A tryptophan on a surface helix is the landmark of this site, flanked by charged and polar residues that give a binder both a flat aromatic face and several charges to answer. It belongs to a rhodanese domain-containing protein from a Phycisphaerae bacterium, and the sequence used may be one domain of it. The binder is an antibody Fv. All structures and binding effects here are computed, not measured, and may be wrong.

Target: MVNIFTRFILLGSLMALFSGCGAGISDKSLSYISPSDAEVVWQEDNSSLLGPDLKTVLVDPRPTWAYRKMHIPQSINIPFGQLKTQVWRLDDVGTILVCGTTYNDSVAIAMSKTLLSMGFKDVKTVRGGLKGWEKAGKPMETLE
Starting binder: VH: QVQLQQSGPDVVRPGVSVKISCKGSGYTLIVFIIHWVKQSHAKSLEWIGVIDPFQDTIKYNQKFKGKAAITVDKSSSTAYLELARLTSEDSAIYYCASEDLIEGDIYWGQGTSVTVSS VL: DIVLTQSPATLSVTPGDSVSLSCRASQTVDGLLHWYQQKSHESPRLLIKYANERASGIPSRFSGSGSGTDFTLSINSVETEDFGMYFCQQLGSMPYTFGAGTKLELK

A model of the two together, with the target as the first chain:
Amino acid sequence: MVNIFTRFILLGSLMALFSGCGAGISDKSLSYISPSDAEVVWQEDNSSLLGPDLKTVLVDPRPTWAYRKMHIPQSINIPFGQLKTQVWRLDDVGTILVCGTTYNDSVAIAMSKTLLSMGFKDVKTVRGGLKGWEKAGKPMETLE
Amino acid sequence: QVQLQQSGPDVVRPGVSVKISCKGSGYTLIVFIIHWVKQSHAKSLEWIGVIDPFQDTIKYNQKFKGKAAITVDKSSSTAYLELARLTSEDSAIYYCASEDLIEGDIYWGQGTSVTVSS
Amino acid sequence: DIVLTQSPATLSVTPGDSVSLSCRASQTVDGLLHWYQQKSHESPRLLIKYANERASGIPSRFSGSGSGTDFTLSINSVETEDFGMYFCQQLGSMPYTFGAGTKLELK
């Protein structure tokens, strides 16, 4: 229990440990959240007067063309294939909510596992993805 | 495709500030990840910084902290670079570059020439 | 900061020649390296992304290779429109530094 997980310093060591197989984080490591609970956490954290160091971010890991066609308002698009060059956009966030297309979304699961392996501590996968979000009657928008 | 149109003053006096704009159009009417790059004499290129307008997250090259300020107006799809307290060393062409995440391509504005004249 | 060293500084060729331009990084950039072309009085244009992927609309005579610290841009059968400056940029670590460039010019 000596390893006090400092998010930043341990990322390099963790990356070295997973080279060769990429299986340091299992499906059992994933945390899930309902669309309704995700919205509450997301809006309460982002409306805090105490500042942005507890910011919650909703990440859409789908290809950008899919994001532009239909997405959750104010979510950010980080296509999973580009995470390595886009992860700087997640610096200094508290909670990362990952929302894919549907339940058991392989891309959302892969994003969540990769973020955990990079040393992010609070990663939750939105149950049901965009399908669950839409069925819960929550807003959607397009950039087309 | 992505098109970036830059504007801003081109000849300025030492000691003042300038603000350069970069407006996106086409299928990039939303503001994507925007980088700013300085090209000085001898064609050298220097990365100034980047803004994620969705997170309002900005990263600067440490060399430009205190000199450059990057902002965005999402409603107009316009990014801005402000350069403070200009000296002759700030004379350069300044580019915005948009990171298109669809294919991972980079699209550049036409550039804004800033000449600091005494 | 990661330093990118481009060589040669100038490359004089005749159209139809095949050439290779080198970019060496002071430390690994994990293949996160872009190549740009800049013609006189124009903005940079992305040629190769992530070391070996051609950007949209780039002719097949352009190709990239390399990994780690050593990268090469190849131009097979240079055309007159290819003369200009070529820059590499690393995206492995901020600040995202550029090389000083290679000038491709008519012999």

H: and L: mark the binder's heavy and light chains; residues without a prefix are the target's. Numbering runs sequentially along each chain, not by an antibody scheme. The landmark is Trp88. In the starting model H:Ile33, H:Val50, H:Asp52, H:Thr57, H:Lys59 and L:Met94 all touch it. "The parent" is the best design so far.

## Design 1: H:Leu101 to Arg

The way I see it, H:Leu101 to Arg is a large predicted loss for binding. In the parent, this CDR-H3 leucine packs against Thr64, Pro79, Gln82 and Gln86, and its backbone hydrogen-bonds to Thr64 and Gln82. With arginine the model settles on no reliable placement, so there are no new contacts to read. A likely reason is that a long, charged side chain suits this snug, partly greasy spot poorly. The parent stays.

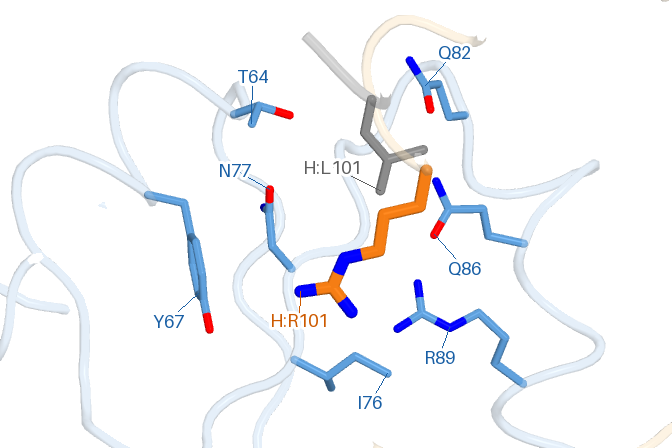
Close-up of H:Leu101 to Arg, with the old side chain in gray, the new one in orange and target residues including Thr64, Gln82 and Gln86 in blue. Each close-up shows one of several predicted models, with close polar atoms joined by dashes; a bond that most other predictions lack is treated as absent in the text.

## Design 2: H:Ile102 to Glu

The binder bearing H:Ile102 to Glu is predicted to stick to the target better than the parent. The isoleucine, also in CDR-H3, only packs on Thr64. The glutamate keeps that contact, adds Trp65 and forms a salt bridge with Arg68. Opposite charges probably account for much of the gain. Elsewhere, H:Val31 now reaches Tyr67 and H:Phe54 reaches Gln74. This design becomes the parent.

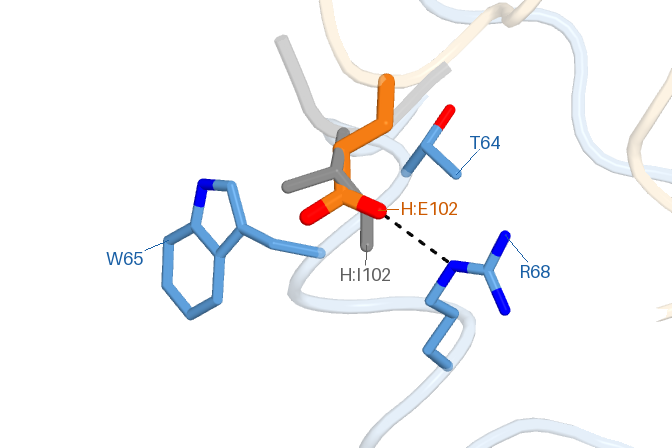
Close-up of H:Ile102 to Glu, with the target's Thr64, Trp65 and Arg68.

## Design 3: L:Met94 to His

Against the target, the L:Met94 to His variant is predicted to perform better than the parent. Methionine in CDR-L3 packs on Trp88, and so does histidine. The contact is the same on paper, but an aromatic ring may suit the tryptophan better than a flexible chain does. Away from the change, the side chain of H:Gln55 gains a hydrogen bond to the backbone of Arg89, and H:Leu101 packs on Pro79. This design becomes the parent.

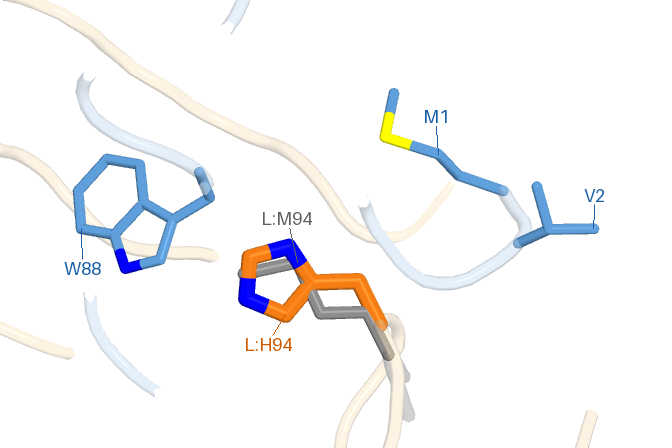
Close-up of L:Met94 to His, with the target's Met1, Val2 and Trp88.

## Design 4: H:Leu101 to Pro

The H:Leu101 to Pro mutant should, by prediction, bind the target far less avidly than the parent. In the parent, the leucine packs on Pro79 and Gln86 while its backbone hydrogen-bonds to Gln82. Proline makes only marginal contact with that surface, and the backbone bond passes to H:Glu102, which lets go of Trp65. H:Val31 also loses Thr64. Proline is smaller and stiffens the backbone, which may be why the loop no longer fits. The parent stays.

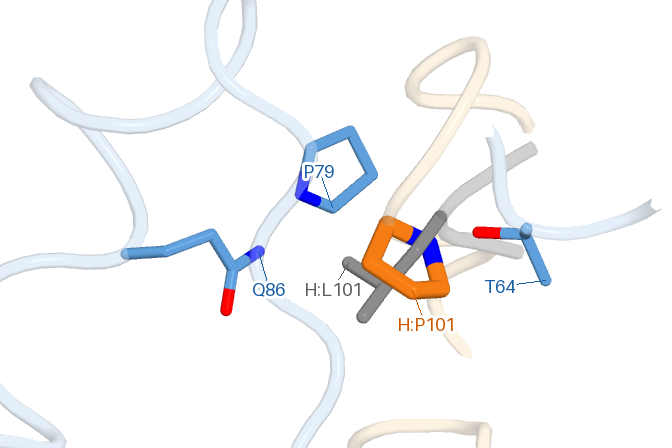
Close-up of H:Leu101 to Pro, with the old binder laid onto the new pose and the target's Thr64, Pro79 and Gln86 drawn.

## Design 5: H:Phe54 to Asn with H:Leu101 to Pro

The way I see it, H:Phe54 to Asn together with H:Leu101 to Pro is a large predicted loss for binding. In CDR-H2, H:Phe54 packs on Gln74, Ser75 and Ile76. Asparagine keeps Ile76 and hydrogen-bonds to Tyr67 and to the backbone of Ser75. H:Pro101 keeps only Gln86. H:Glu102 gains contacts with Pro63 and Thr64 but loses Trp65. The proline alone already gives a large predicted loss, so it may well be enough to explain this one; the asparagine's own effect stays unknown. The parent stays.

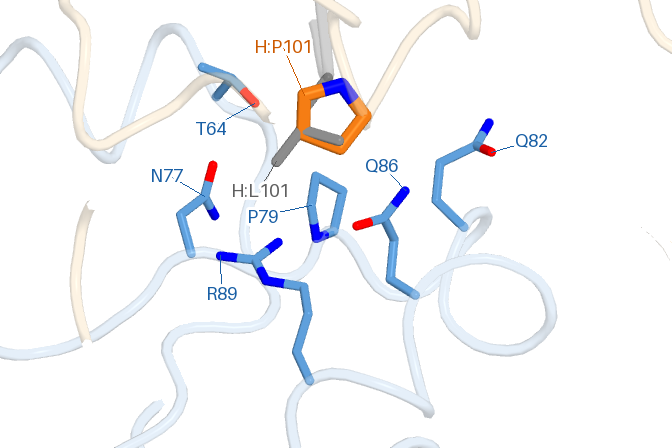
Close-up of the H:Leu101 to Pro change in this design, with target residues including Pro79, Gln82 and Gln86.

## Design 6: H:Val31 to His with L:Leu32 to Gln

The binder bearing H:Val31 to His and L:Leu32 to Gln is predicted to stick to the target far worse than the parent. In CDR-H1, histidine packs on Thr64 and Tyr67 just as valine does. In CDR-L1, glutamine keeps Thr85 but drops Lys84. The whole pose shifts: H:Glu99 loses its hydrogen bond to Gln86, H:Leu101 leaves Pro79, and H:Gln55 trades its bond to the Arg89 backbone for a backbone bond to Lys55. Different size and polarity at either position could disturb the fit, but the two changes are not separated. The parent stays.

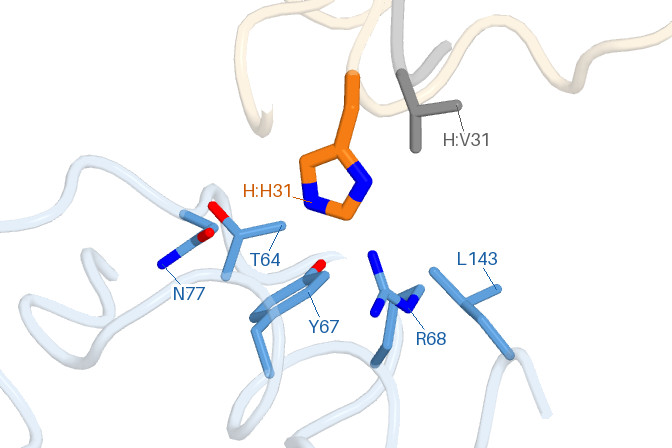
Close-up of H:Val31 to His, with the old binder laid onto the new pose and target residues including Thr64, Tyr67 and Leu143 drawn.

## Design 7: H:Leu101 to Thr with H:Glu102 to Trp

Against the target, the variant with H:Leu101 to Thr and H:Glu102 to Trp is predicted to perform far worse than the parent. The parent's leucine packs on Pro79 and Gln86, and its glutamate pairs with Arg68 beside Thr64 and Trp65. With both replaced, neither residue has a placement that can be trusted. The pair gives up a greasy side chain and a negative charge at once, a plausible cause, though this design cannot say which matters more. The parent stays.

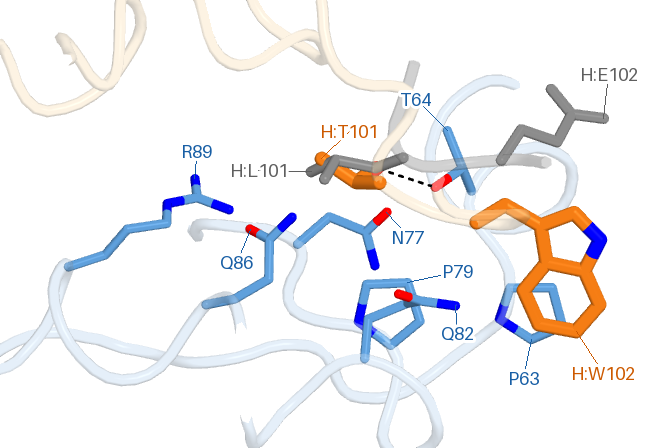
Close-up of H:Leu101 to Thr and H:Glu102 to Trp, with target residues including Thr64, Pro79 and Gln86.

## Design 8: H:Leu101 to Ile

The H:Leu101 to Ile mutant should, by prediction, bind the target far less avidly than the parent. Isoleucine still packs on Pro79 and Gln86, but the backbone bond to Gln82 is gone and H:Glu102 leaves Trp65. H:Gln55 picks up a backbone bond to Lys55 and packs on Val57. The two side chains are equally greasy and differ in shape, so shape may matter here. Even so, these contacts do not fully explain so large a drop. The parent stays.

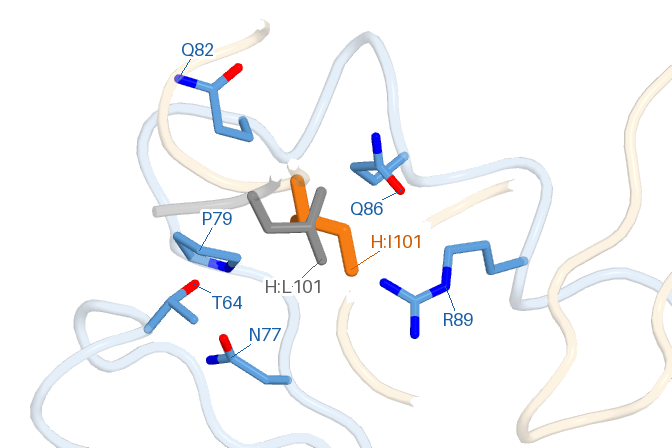
Close-up of H:Leu101 to Ile, with target residues including Pro79, Gln82 and Gln86.

## Design 9: H:Phe54 to Tyr

The way I see it, H:Phe54 to Tyr is a predicted non-event for binding. Phenylalanine packs on Gln74, Ser75 and Ile76. Tyrosine keeps the first and last of these, loses Ser75 and hydrogen-bonds to the backbone of Gln74. The ring is retained, and the small polar gain probably offsets the small packing loss. The parent stays.

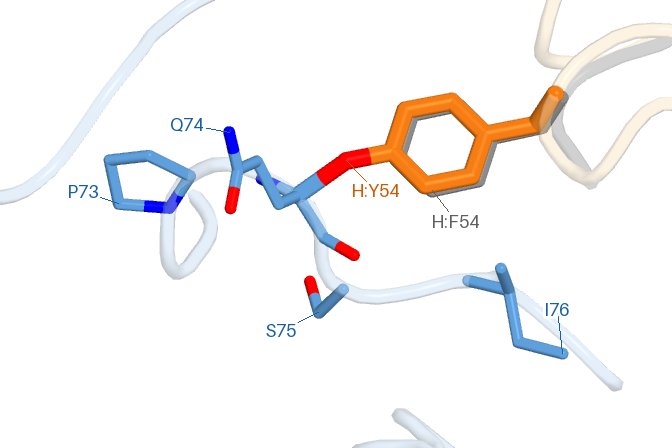
Close-up of H:Phe54 to Tyr, with the target's Pro73, Gln74, Ser75 and Ile76.

## Design 10: H:Ile30 to Leu

The binder bearing H:Ile30 to Leu is predicted to stick to the target about as well as the parent. This CDR-H1 residue packs on Leu143 before and after. Both side chains are greasy and of equal size, which fits the lack of any clear effect. The parent stays.

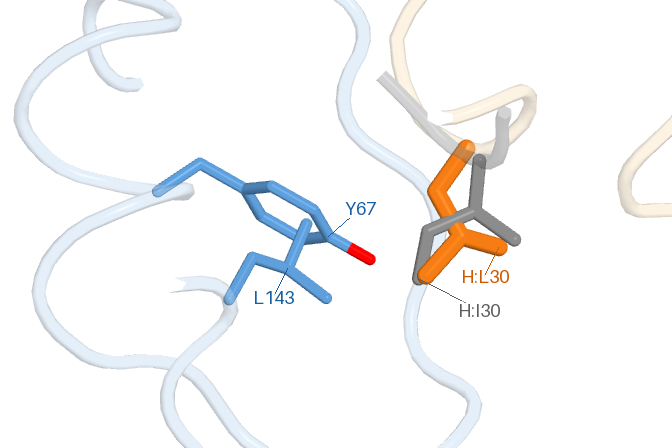
Close-up of H:Ile30 to Leu, with the target's Tyr67 and Leu143.

## Design 11: H:Glu102 to Trp

Against the target, the H:Glu102 to Trp variant is predicted to perform worse than the parent. Glutamate packs on Thr64 and Trp65 and forms a salt bridge with Arg68. Tryptophan still touches Thr64 and Arg68 but loses Trp65 and the charge pairing, while H:Gln55 gains a hydrogen bond to Lys55. Losing the negative charge beside an arginine is the likeliest reason. The parent stays.

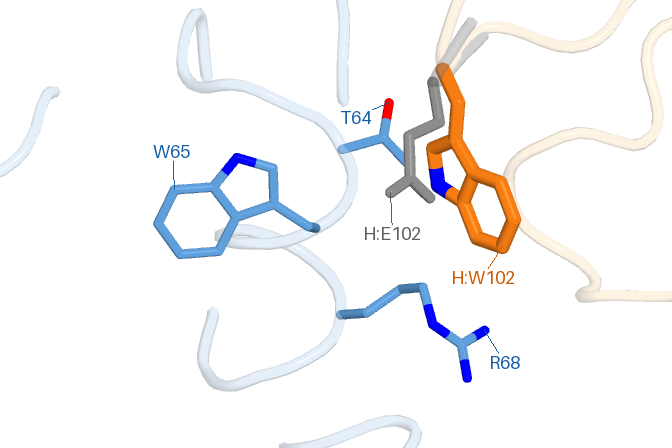
Close-up of H:Glu102 to Trp, with the target's Thr64, Trp65 and Arg68.

## Design 12: L:Tyr96 to Arg

The L:Tyr96 to Arg mutant should, by prediction, bind the target more avidly than the parent. Tyrosine in CDR-L3 makes only slight contact with Thr85; arginine hydrogen-bonds to that residue's backbone. A longer, strongly polar side chain plausibly makes better use of this edge. H:Phe54 also shifts its packing from Gln74 toward Tyr67 and Asn77, and H:Gln55 bonds to Lys55. This design becomes the parent.

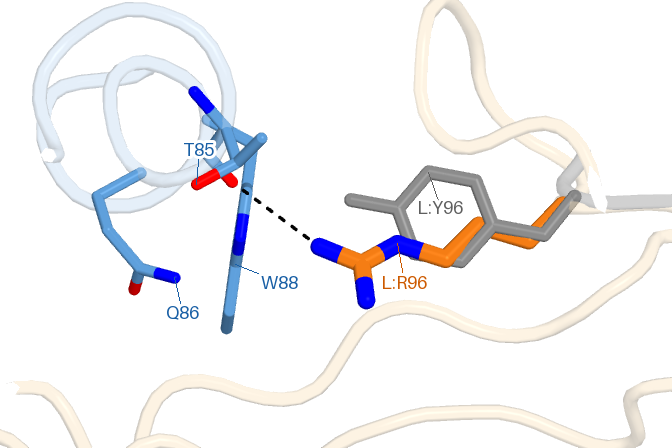
Close-up of L:Tyr96 to Arg, with the target's Thr85, Gln86 and Trp88.

## Design 13: H:Phe54 to Lys with H:Ile58 to Thr

The way I see it, H:Phe54 to Lys together with H:Ile58 to Thr is a predicted gain for binding. Phenylalanine packs on Tyr67, Ile76, Asn77 and Arg89. Lysine keeps only Ile76 but hydrogen-bonds to the backbone of Pro73. Position H:58, also in CDR-H2, has no steady target contact before or after. Lysine's polar end may suit this rim, but the two changes are not separated, so neither can claim the gain. This design becomes the parent.

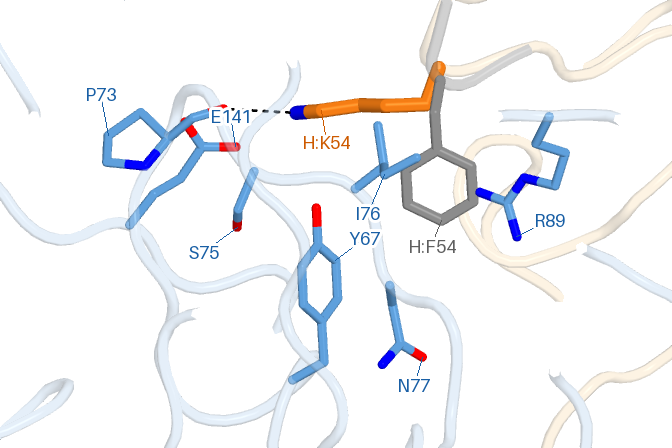
Close-up of H:Phe54 to Lys, with target residues including Pro73, Ile76 and Glu141.

## Design 14: H:Thr28 to Lys

The binder bearing H:Thr28 to Lys is predicted to stick to the target about as well as the parent. Threonine in CDR-H1 packs on Leu143; lysine finds no steady contact. In exchange, H:Tyr27 packs on Arg68, H:Lys54 forms a salt bridge with Glu141, and H:Leu101 touches Gln82. These gains probably balance the lost packing. The parent stays.

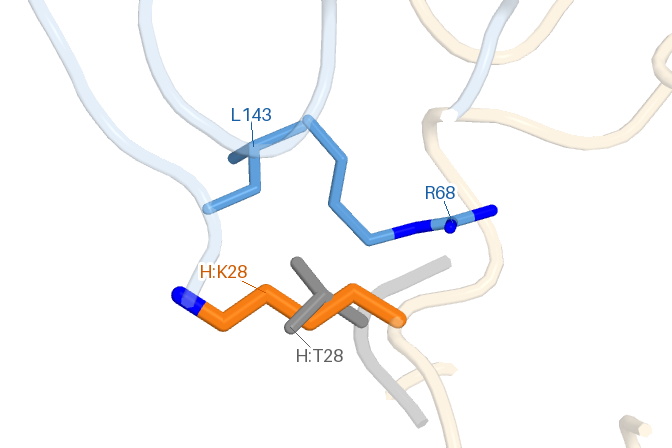
Close-up of H:Thr28 to Lys, with the target's Arg68 and Leu143.

## The best design

The best design is the one from Design 13. It carries H:Ile102 to Glu, L:Met94 to His, L:Tyr96 to Arg, H:Phe54 to Lys and H:Ile58 to Thr, and is predicted to bind far better than the start.

Final binder: VH: QVQLQQSGPDVVRPGVSVKISCKGSGYTLIVFIIHWVKQSHAKSLEWIGVIDPKQDTTKYNQKFKGKAAITVDKSSSTAYLELARLTSEDSAIYYCASEDLEEGDIYWGQGTSVTVSS VL: DIVLTQSPATLSVTPGDSVSLSCRASQTVDGLLHWYQQKSHESPRLLIKYANERASGIPSRFSGSGSGTDFTLSINSVETEDFGMYFCQQLGSHPRTFGAGTKLELK

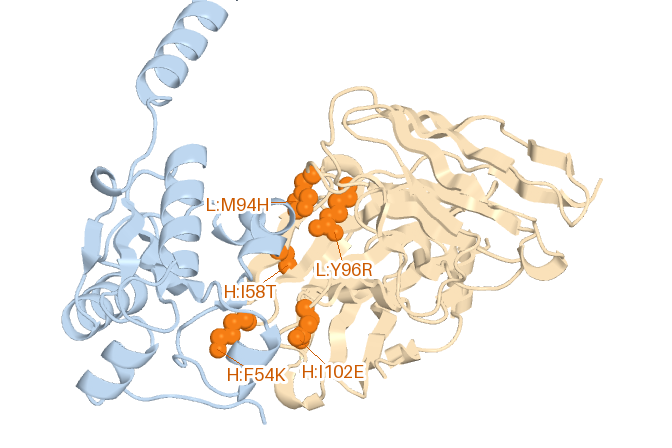
The whole final complex, with the target in pale blue, the binder in pale orange and the side chains that differ from the start as orange spheres.

## What this target wants from a binder

The predictions favor a greasy, well-shaped side chain at H:101, against Pro79 and Gln86. Leucine outdoes arginine, proline and isoleucine there by a wide margin, and threonine fails too, though only alongside another change. The leucine's backbone bond to Gln82 is absent from the final model, so it may not be essential.

At H:102, near Thr64, Trp65 and Arg68, they favor a negative charge over isoleucine or tryptophan. The final model keeps the packing but no longer shows the salt bridge, so the charge may act more loosely than a fixed pair.

Trp88 is the center. Histidine at L:94 is favored over methionine, while H:Ile33, H:Val50, H:Asp52 and H:Lys59 also touch it in the final model. H:Asp52 pairs with Arg89 and H:Lys59 with Asp91; these are untested but worth keeping for their matched charges.

At the edges, L:96 favors a long polar side chain that reaches the Thr85 backbone. H:54 tolerates phenylalanine or tyrosine, and lysine looks promising, though it was tried only with H:Ile58 to Thr. Near Leu143, H:30 accepts either isoleucine or leucine, and H:28 accepts threonine or lysine. Changing H:Val31 and L:Leu32 together is best avoided, though which one does the harm is unknown.